# Reshaping a nanobody against a bacterial ABM domain

The starting design is a 117-residue nanobody that lies across a mostly helical face of a bacterial ABM domain-containing protein. All structures and binding effects here are predictions and could be mistaken.

Target sequence: MIWMEFIKVQTSRANVAAMLKAFVLECKQYKGLLDAKVFVHTIVEDCSLCLLWKTDKAEPLGSNLGLHLSNTLKKYGLVDHSVWVEKEEIGEKLS

Starting nanobody: EVQLVESGGGLVQPGGSLRLSCAASGGPISTFIVGWFRQAPGKEREFVAAIRPADGSTAYADSVKGRFTISADNSKNTAYLQMNSLKPEDTAVYYCAKFGNYRIGDWGQGTLVTVSS

Modelled complex:
């Protein structure tokens, strides 16, 4: 199944997004990880890490990777960690 | 356990250059990510650059992109930070650290860079 986790860091500190990109370099080797992308807010220093997974089962509280990253990132700002599953398909049950 | 030792700091004029070294022991740098951070007086420690020596991929803070270049020599188990076009705002203690297992750790002792005329 396809699912994602989104780790948002609210921060006034510079360079946190670049630091997230450094963690993305480590993430590329994880089984089932399809993509890892860093997003920046258009105005403030806030940034987000998106981890996109394809595994047998989504992790409702986040992957071990995402949980450890969220805990590490709390030193740099306020962290919001959320998990989302792909809606399998629009109109799926009627066909 | 990895031990990191920084060297190469010093006093330099604005527009000058320095090369910092981060020598590793206790494990090959090809198995982890080496990052550089800096801390100016009265400020928080901030990320500067990182390299994955296994494949040479890098990440840079926007404030240093185009001026600083991070590199690694796996045979010497050492990472380098080439700092060009130095500005007074680059004055800080520079630390190297290990990125591994979703953590930042094994910090070096730091090396002071002062950019002043």

Numbering runs sequentially along each chain, without an antibody scheme. The binder's framework, including Phe37, Glu44 and Phe47, meets the target between Arg13 and Ala22. Its CDR1 and CDR2 loops rest on the helix carrying Leu25. In CDR3, Phe99 and Ile104 cover the target's Met19 and Phe23, while Tyr102 reaches Tyr30, Leu65, His68 and Leu69.

Each round alters the best design so far and is compared with it.

## 1. I33V and A59V

Would adopting I33V in CDR1 and A59V in CDR2 improve predicted binding? Yes, it is an improvement, and both carry forward.

The binder's Val33 touches the target's Leu25 and Glu26, just as isoleucine did. Val59 keeps the target's Lys21 and trades Ala22 for Ala18 and Leu25. Its larger nonpolar side chain may cover the helix better, though the two changes share the credit.

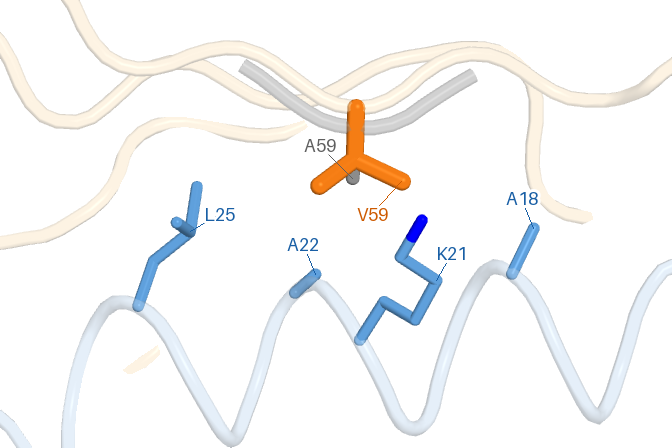
A59V with the old side chain in gray, the new in orange, and the target's Ala18, Lys21, Ala22 and Leu25 in blue. Throughout, dashed lines are the polar contacts of just the one model drawn; a bond that most other predictions lack is treated as absent in the text.

## 2. R52E

Is the R52E variant, altered in CDR2, predicted to bind less well than the best design so far? Yes, less well, so arginine stays.

The binder's Arg52 lies against the target's Leu25 and Lys28. Glutamate forms a salt bridge with Lys28 but gives up Leu25. The charge pair apparently cannot replace the cover that arginine's long side chain provides.

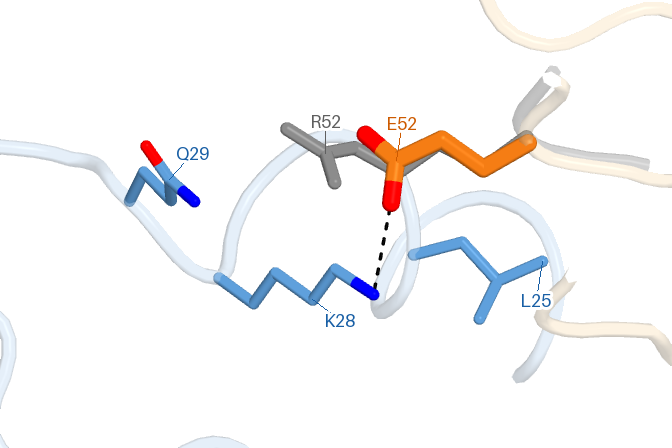
R52E beside the target's Leu25, Lys28 and Gln29.

## 3. R52E and N101Y

Does pairing R52E with N101Y in CDR3 strengthen modelled binding? No, it gets much weaker, and neither is kept.

The binder's Asn101 had a backbone hydrogen bond to the target's Glu26, but the variant cannot be placed reliably enough to follow it. R52E already hurts alone, so this says little about tyrosine by itself.

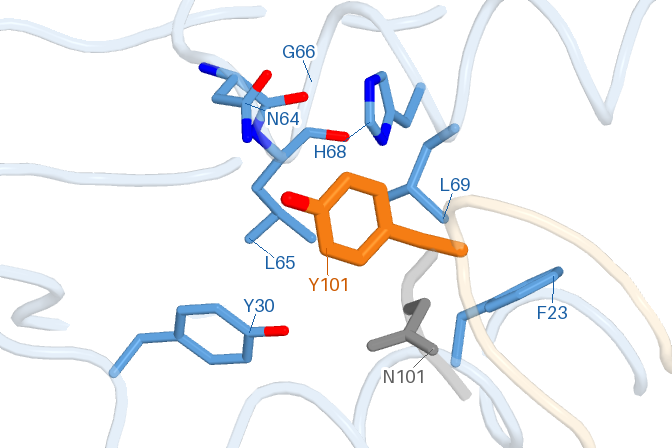
N101Y, laid onto the earlier design's pose, near the target's Phe23, Tyr30, Leu65 and His68.

## 4. G100L

Would switching to G100L in CDR3 give a better predicted binder? Yes, and it becomes the best design so far.

Leu100 only grazes the target's Glu26, to which glycine made a backbone hydrogen bond. Its neighbors shift, though: the binder's Asn101 gains a backbone bond to the target's His68, and Tyr102 trades its hydrogen bond to Tyr30 for one to Phe23's backbone. Replacing flexible glycine may steady the loop in a useful shape.

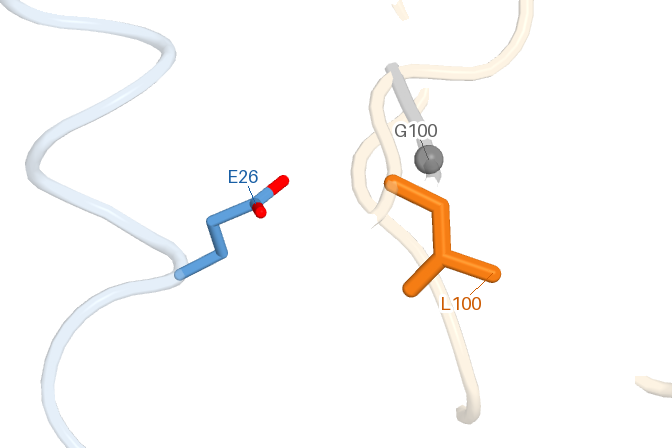
G100L next to the target's Glu26.

## 5. N101Y and Y102F

Do N101Y and Y102F, both in CDR3, weaken predicted binding? No, they improve it, and both are adopted.

The binder's Tyr101 preserves backbone bonds to the target's Glu26, Tyr30 and His68 and now also leans on Tyr30. Phe102 loses the hydrogen bond to Phe23's backbone but adds Cys27 and Tyr30 to a pocket that includes the target's Phe23, Leu49, Leu51, Leu65 and Leu69. A plain ring plausibly suits such oily surroundings, although neither change is isolated here.

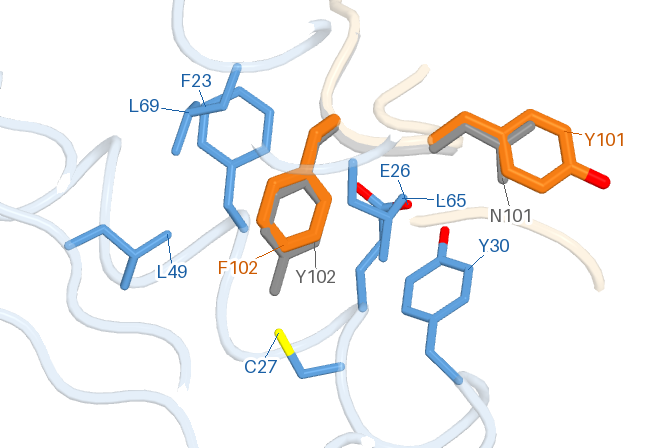
Y102F and N101Y among the target's Phe23, Cys27, Tyr30, Leu49, Leu65 and Leu69.

## 6. A50P and F102Y

Do A50P in CDR2 and F102Y help the nanobody bind? No, predicted binding falls sharply, and both are dropped.

No dependable pose emerges. The binder's Ala50 only brushed the target's Ala22 and Leu25, and earlier designs accommodated Tyr102 in the pocket. That casts suspicion on proline, which can distort a strand, but does not prove it responsible.

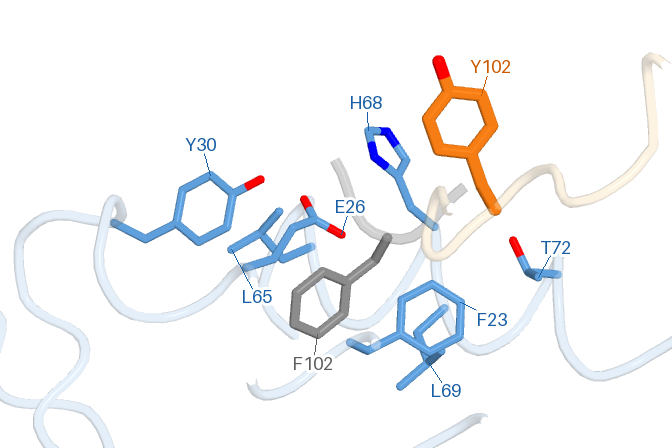
F102Y, overlaid on the earlier design's pose, with the target's Phe23, Tyr30, Leu65 and Leu69.

## 7. R103F and I104L

Would taking on R103F and I104L in CDR3 be an upgrade? No, the prediction is a major setback, so both are left behind.

The binder's Arg103 hydrogen-bonds to the target's His68, whereas phenylalanine settles against Phe23 and Thr72. Leu104 fails to hold the target's Met19, Phe23 and Thr72 as isoleucine did, and framework contacts with Arg13 and Met19 slip too. The new ring may be intruding on position 104's space.

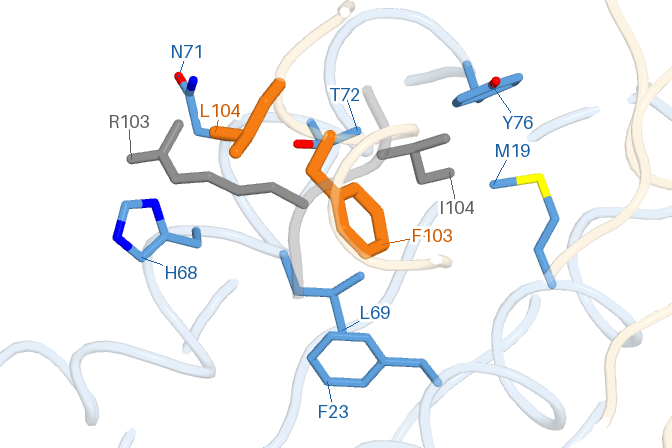
R103F and I104L near the target's Met19, Phe23, His68 and Thr72.

## 8. V59M and R103L

Is a variant with V59M and R103L expected to bind less well? Yes, far less well, and it is discarded.

Its position on the target is uncertain. Methionine may be too long for the binder's Val59 site over the target's Ala18, Lys21 and Leu25. Leucine, meanwhile, cannot make Arg103's side-chain hydrogen bond to the target's His68. Either could matter.

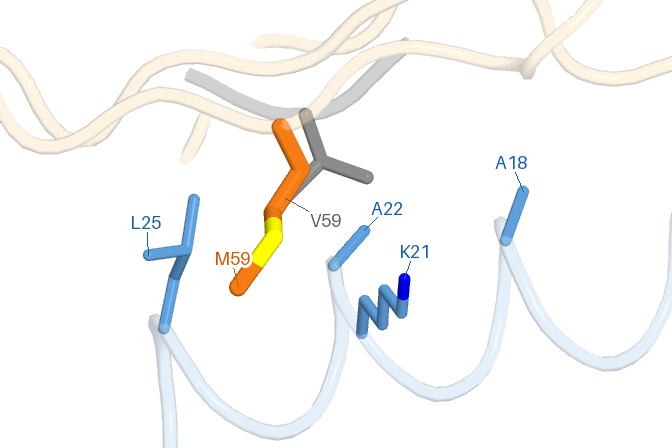
V59M by the target's Ala18, Lys21, Ala22 and Leu25.

## 9. D55S

Does D55S in CDR2 raise computed binding? No, it stays about the same, and aspartate remains.

Serine loses the salt bridge to the target's Lys28 and finds no lasting partner, while the binder's Arg52 gains a hydrogen bond to Leu25's backbone. Either that compensates, or the bridge is worth little, as is common for charge pairs exposed to water.

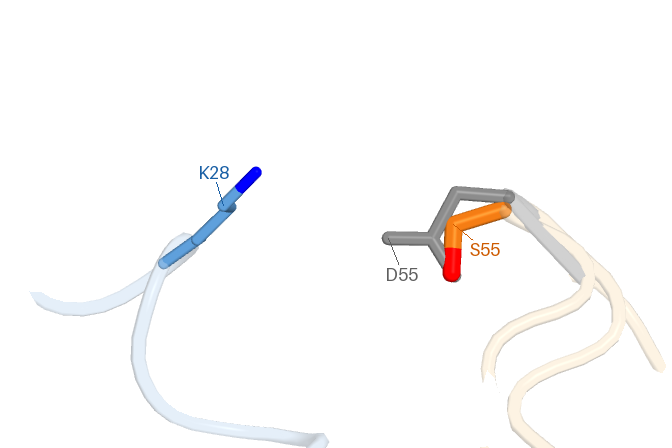
D55S and the target's Lys28.

## 10. Y101V

Would moving to Y101V improve the predicted hold on the target? No, it is a large step back, so tyrosine stays.

Valine touches the target's Phe23, Leu65, His68 and Leu69, but Tyr101's backbone bonds to Glu26, Tyr30 and His68 disappear. Both asparagine and tyrosine supported those bonds. Valine branches close to the backbone and may force a different loop shape.

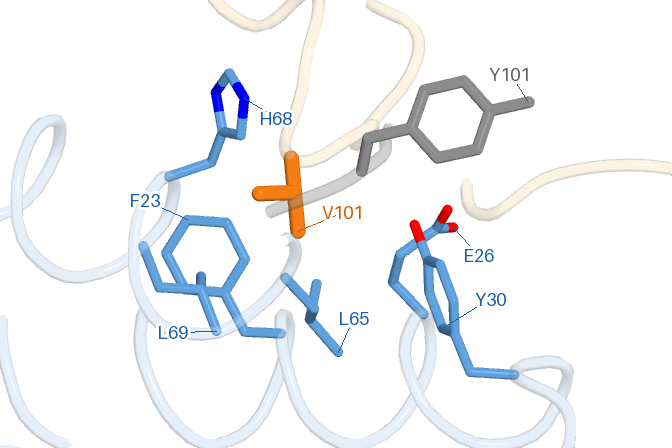
Y101V amid the target's Phe23, Glu26, Tyr30, Leu65, His68 and Leu69.

## 11. F102I and I104L

Do F102I and I104L together reduce modelled binding? Yes, severely, and neither goes forward.

Neither new side chain stays in contact with the target. The binder thus vacates both Phe102's pocket and Ile104's patch over the target's Met19, Phe23 and Thr72. Both substitutions are nonpolar, which suggests that shape matters as well as oiliness.

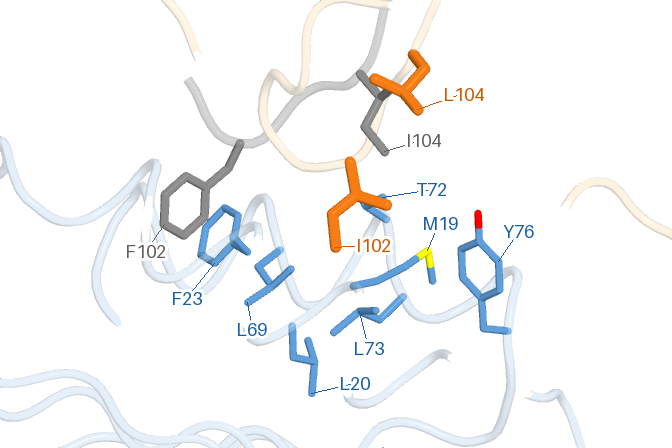
F102I and I104L, with the old binder laid onto the new pose, near the target's Met19, Phe23, Leu69 and Thr72.

## 12. F102I

Does F102I alone make a tighter predicted binder? No, it makes a much weaker one, and phenylalanine is retained.

The binder's Ile102 keeps backbone bonds to the target's Glu26 and Thr72 and touches Leu65, His68 and Leu69. It no longer reaches Phe23, Cys27, Tyr30, Leu49 or Leu51, and the binder's Tyr101 loses its bonds to Tyr30 and His68. This single change suggests that the pocket needs a ring's reach.

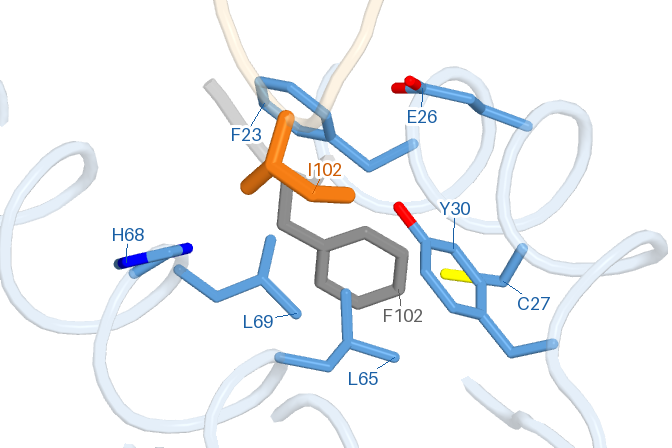
F102I with the target's Phe23, Cys27, Tyr30, Leu65, His68 and Leu69.

## 13. S57V and F99Y

Would S57V in CDR2 with F99Y in CDR3 be a better choice? No, predicted binding is far poorer, and the pair is set aside.

The variant has no trustworthy pose. The binder's Ser57 only skimmed the target's Leu25 and Lys28, while Phe99 sat on nonpolar Met19, Ala22 and Phe23. Burying a hydroxyl there could be costly, but valine may also contribute.

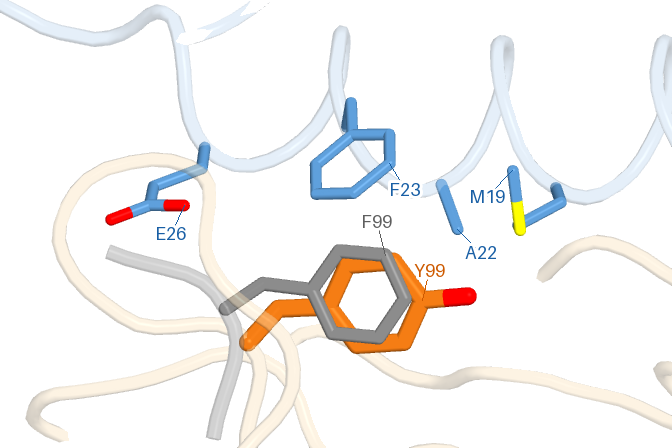
F99Y beside the target's Met19, Ala22, Phe23 and Glu26.

## 14. V33H

Is the V33H variant predicted to bind less well? Yes, so valine keeps its place.

Histidine touches the same target residues, Leu25 and Glu26, and the binder's Arg52 even gains a hydrogen bond to Gln29. The contacts do not explain the decline.

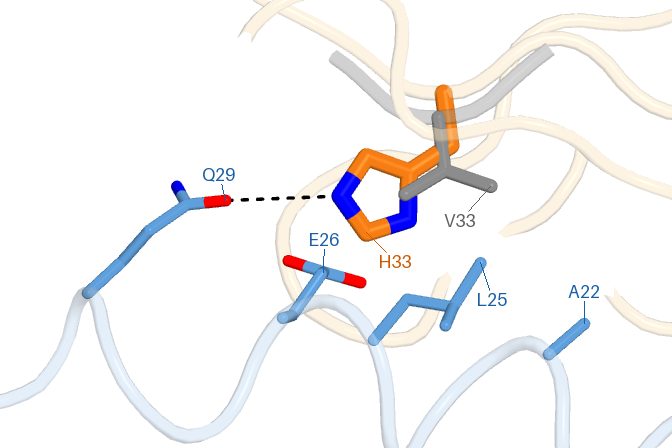
V33H near the target's Ala22, Leu25, Glu26 and Gln29.

## 15. V33H and F102I

Does combining V33H with F102I boost computed binding? No, it drops steeply, and the combination is abandoned.

Each change hurts alone, and together they leave no convincing pose. Disturbing the binder's contact with the target's Leu25 evidently offers no rescue for losing the ring from the pocket.

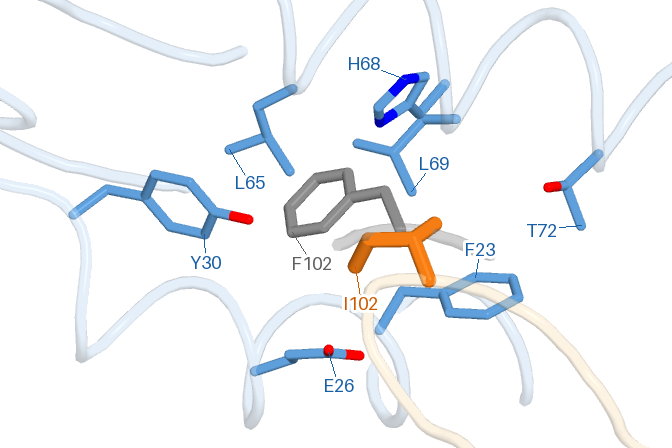
F102I among the target's Phe23, Tyr30, Leu65, His68 and Leu69.

## 16. L100V and Y101M

Would adopting L100V and Y101M improve predicted binding? No, it is a setback, and neither is taken up.

The binder's Val100 stays marginal to the interface, like leucine. Met101 keeps backbone bonds to the target's Glu26 and Tyr30 but loses the one to His68, and rests on Leu65 and His68 instead of Tyr30. Either change could be unsettling the loop.

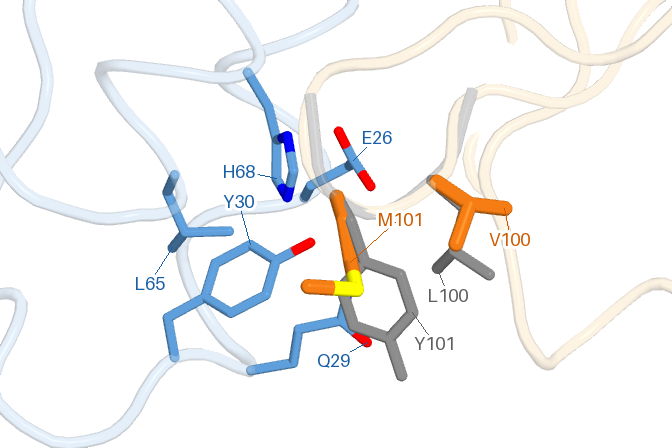
Y101M and L100V beside the target's Glu26, Gln29, Tyr30, Leu65 and His68.

## 17. D55I and F102E

Do D55I and F102E lower expected binding? Yes, by a wide margin, and both are rejected.

The variant cannot be positioned with confidence. Losing the binder's Asp55 salt bridge to the target's Lys28 was tolerated with serine, so Glu102 is the likelier cause. It would put a charge into a pocket lined with the target's leucines and Phe23.

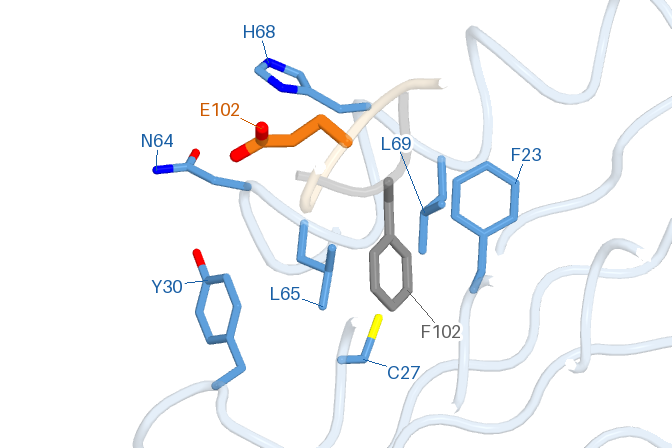
F102E with the target's Phe23, Cys27, Tyr30, Leu65 and Leu69.

## 18. V33R and R52Y

Do V33R and R52Y make the nanobody bind better? No, it is predicted to bind much worse, so both original residues stay.

The binder's Arg33 adds hydrogen bonds to the target's Gln29 and Leu25 backbone, but Tyr52 hardly reaches Leu25. The binder's Asp55 also loses the target's Lys28, and Phe102 loses Cys27. The new bonds seem not to repay the disturbed fit.

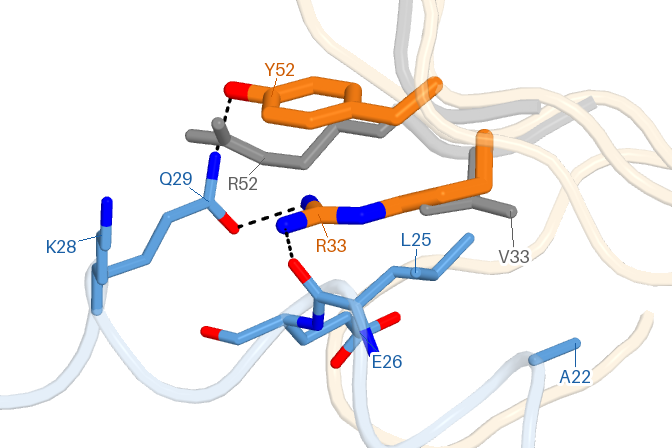
V33R and R52Y near the target's Leu25, Glu26, Lys28 and Gln29.

## 19. F99V and Y101F

Would switching to F99V and Y101F be a gain? No, it is a heavy predicted loss, and neither is kept.

The binder's smaller Val99 holds the target's Ala22 and Phe23 but lets go of Met19. Phe101 touches more of the target, yet loses its backbone bonds to Tyr30 and His68. Framework contacts with Arg13 and Met19 also vanish, hinting at a wider shift that cannot be pinned on either change.

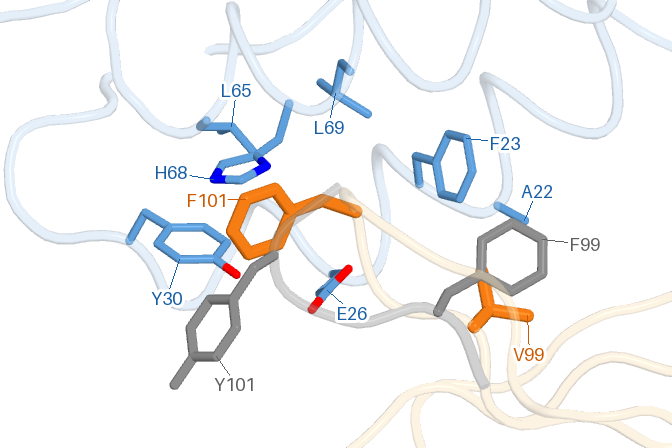
F99V and Y101F with the target's Ala22, Phe23, Glu26, Tyr30 and His68.

## What this target wants

The best design overall comes from round 5 and carries I33V, A59V, G100L, N101Y and Y102F. It has a confidently modelled interface and is predicted to bind far better than the start.

Final nanobody: EVQLVESGGGLVQPGGSLRLSCAASGGPISTFVVGWFRQAPGKEREFVAAIRPADGSTVYADSVKGRFTISADNSKNTAYLQMNSLKPEDTAVYYCAKFLYFRIGDWGQGTLVTVSS

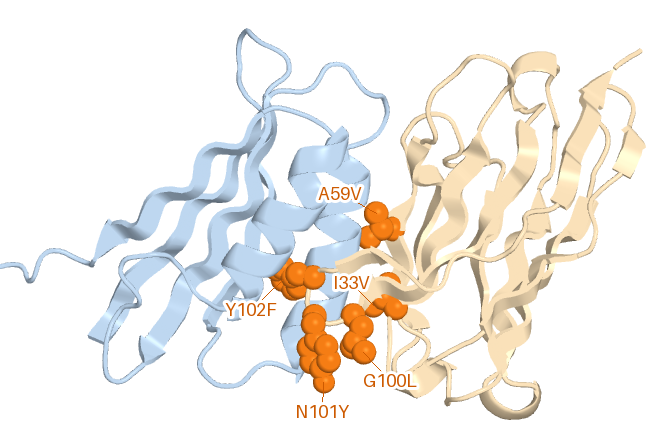
The final complex, with the target in pale blue, the binder in pale orange, and side chains that differ from the start as orange spheres.

Above all, the predictions favor an aromatic ring at binder position 102, with phenylalanine filling the pocket formed by the target's Phe23, Cys27, Tyr30, Leu49, Leu51, Leu65 and Leu69. They also favor leucine over glycine at 100 and tyrosine at 101, in a loop whose backbone bonds to the target's Glu26, Tyr30, His68 and Thr72.

The binder's Phe99, Arg103 and Ile104 look worth keeping, though they were only changed in pairs. Compact valines at 33 and 59, together with Arg52, suit the helix around the target's Leu25. The framework's Phe37, Glu44 and Phe47 support the Arg13 to Ala22 stretch but were never varied, while Asp55 appears dispensable.

The predictions argue against valine at binder position 101, isoleucine or probably a charge at 102, and bulky polar residues at 33. They also discourage trading a snug nonpolar contact for an extra salt bridge or hydrogen bond at the rim.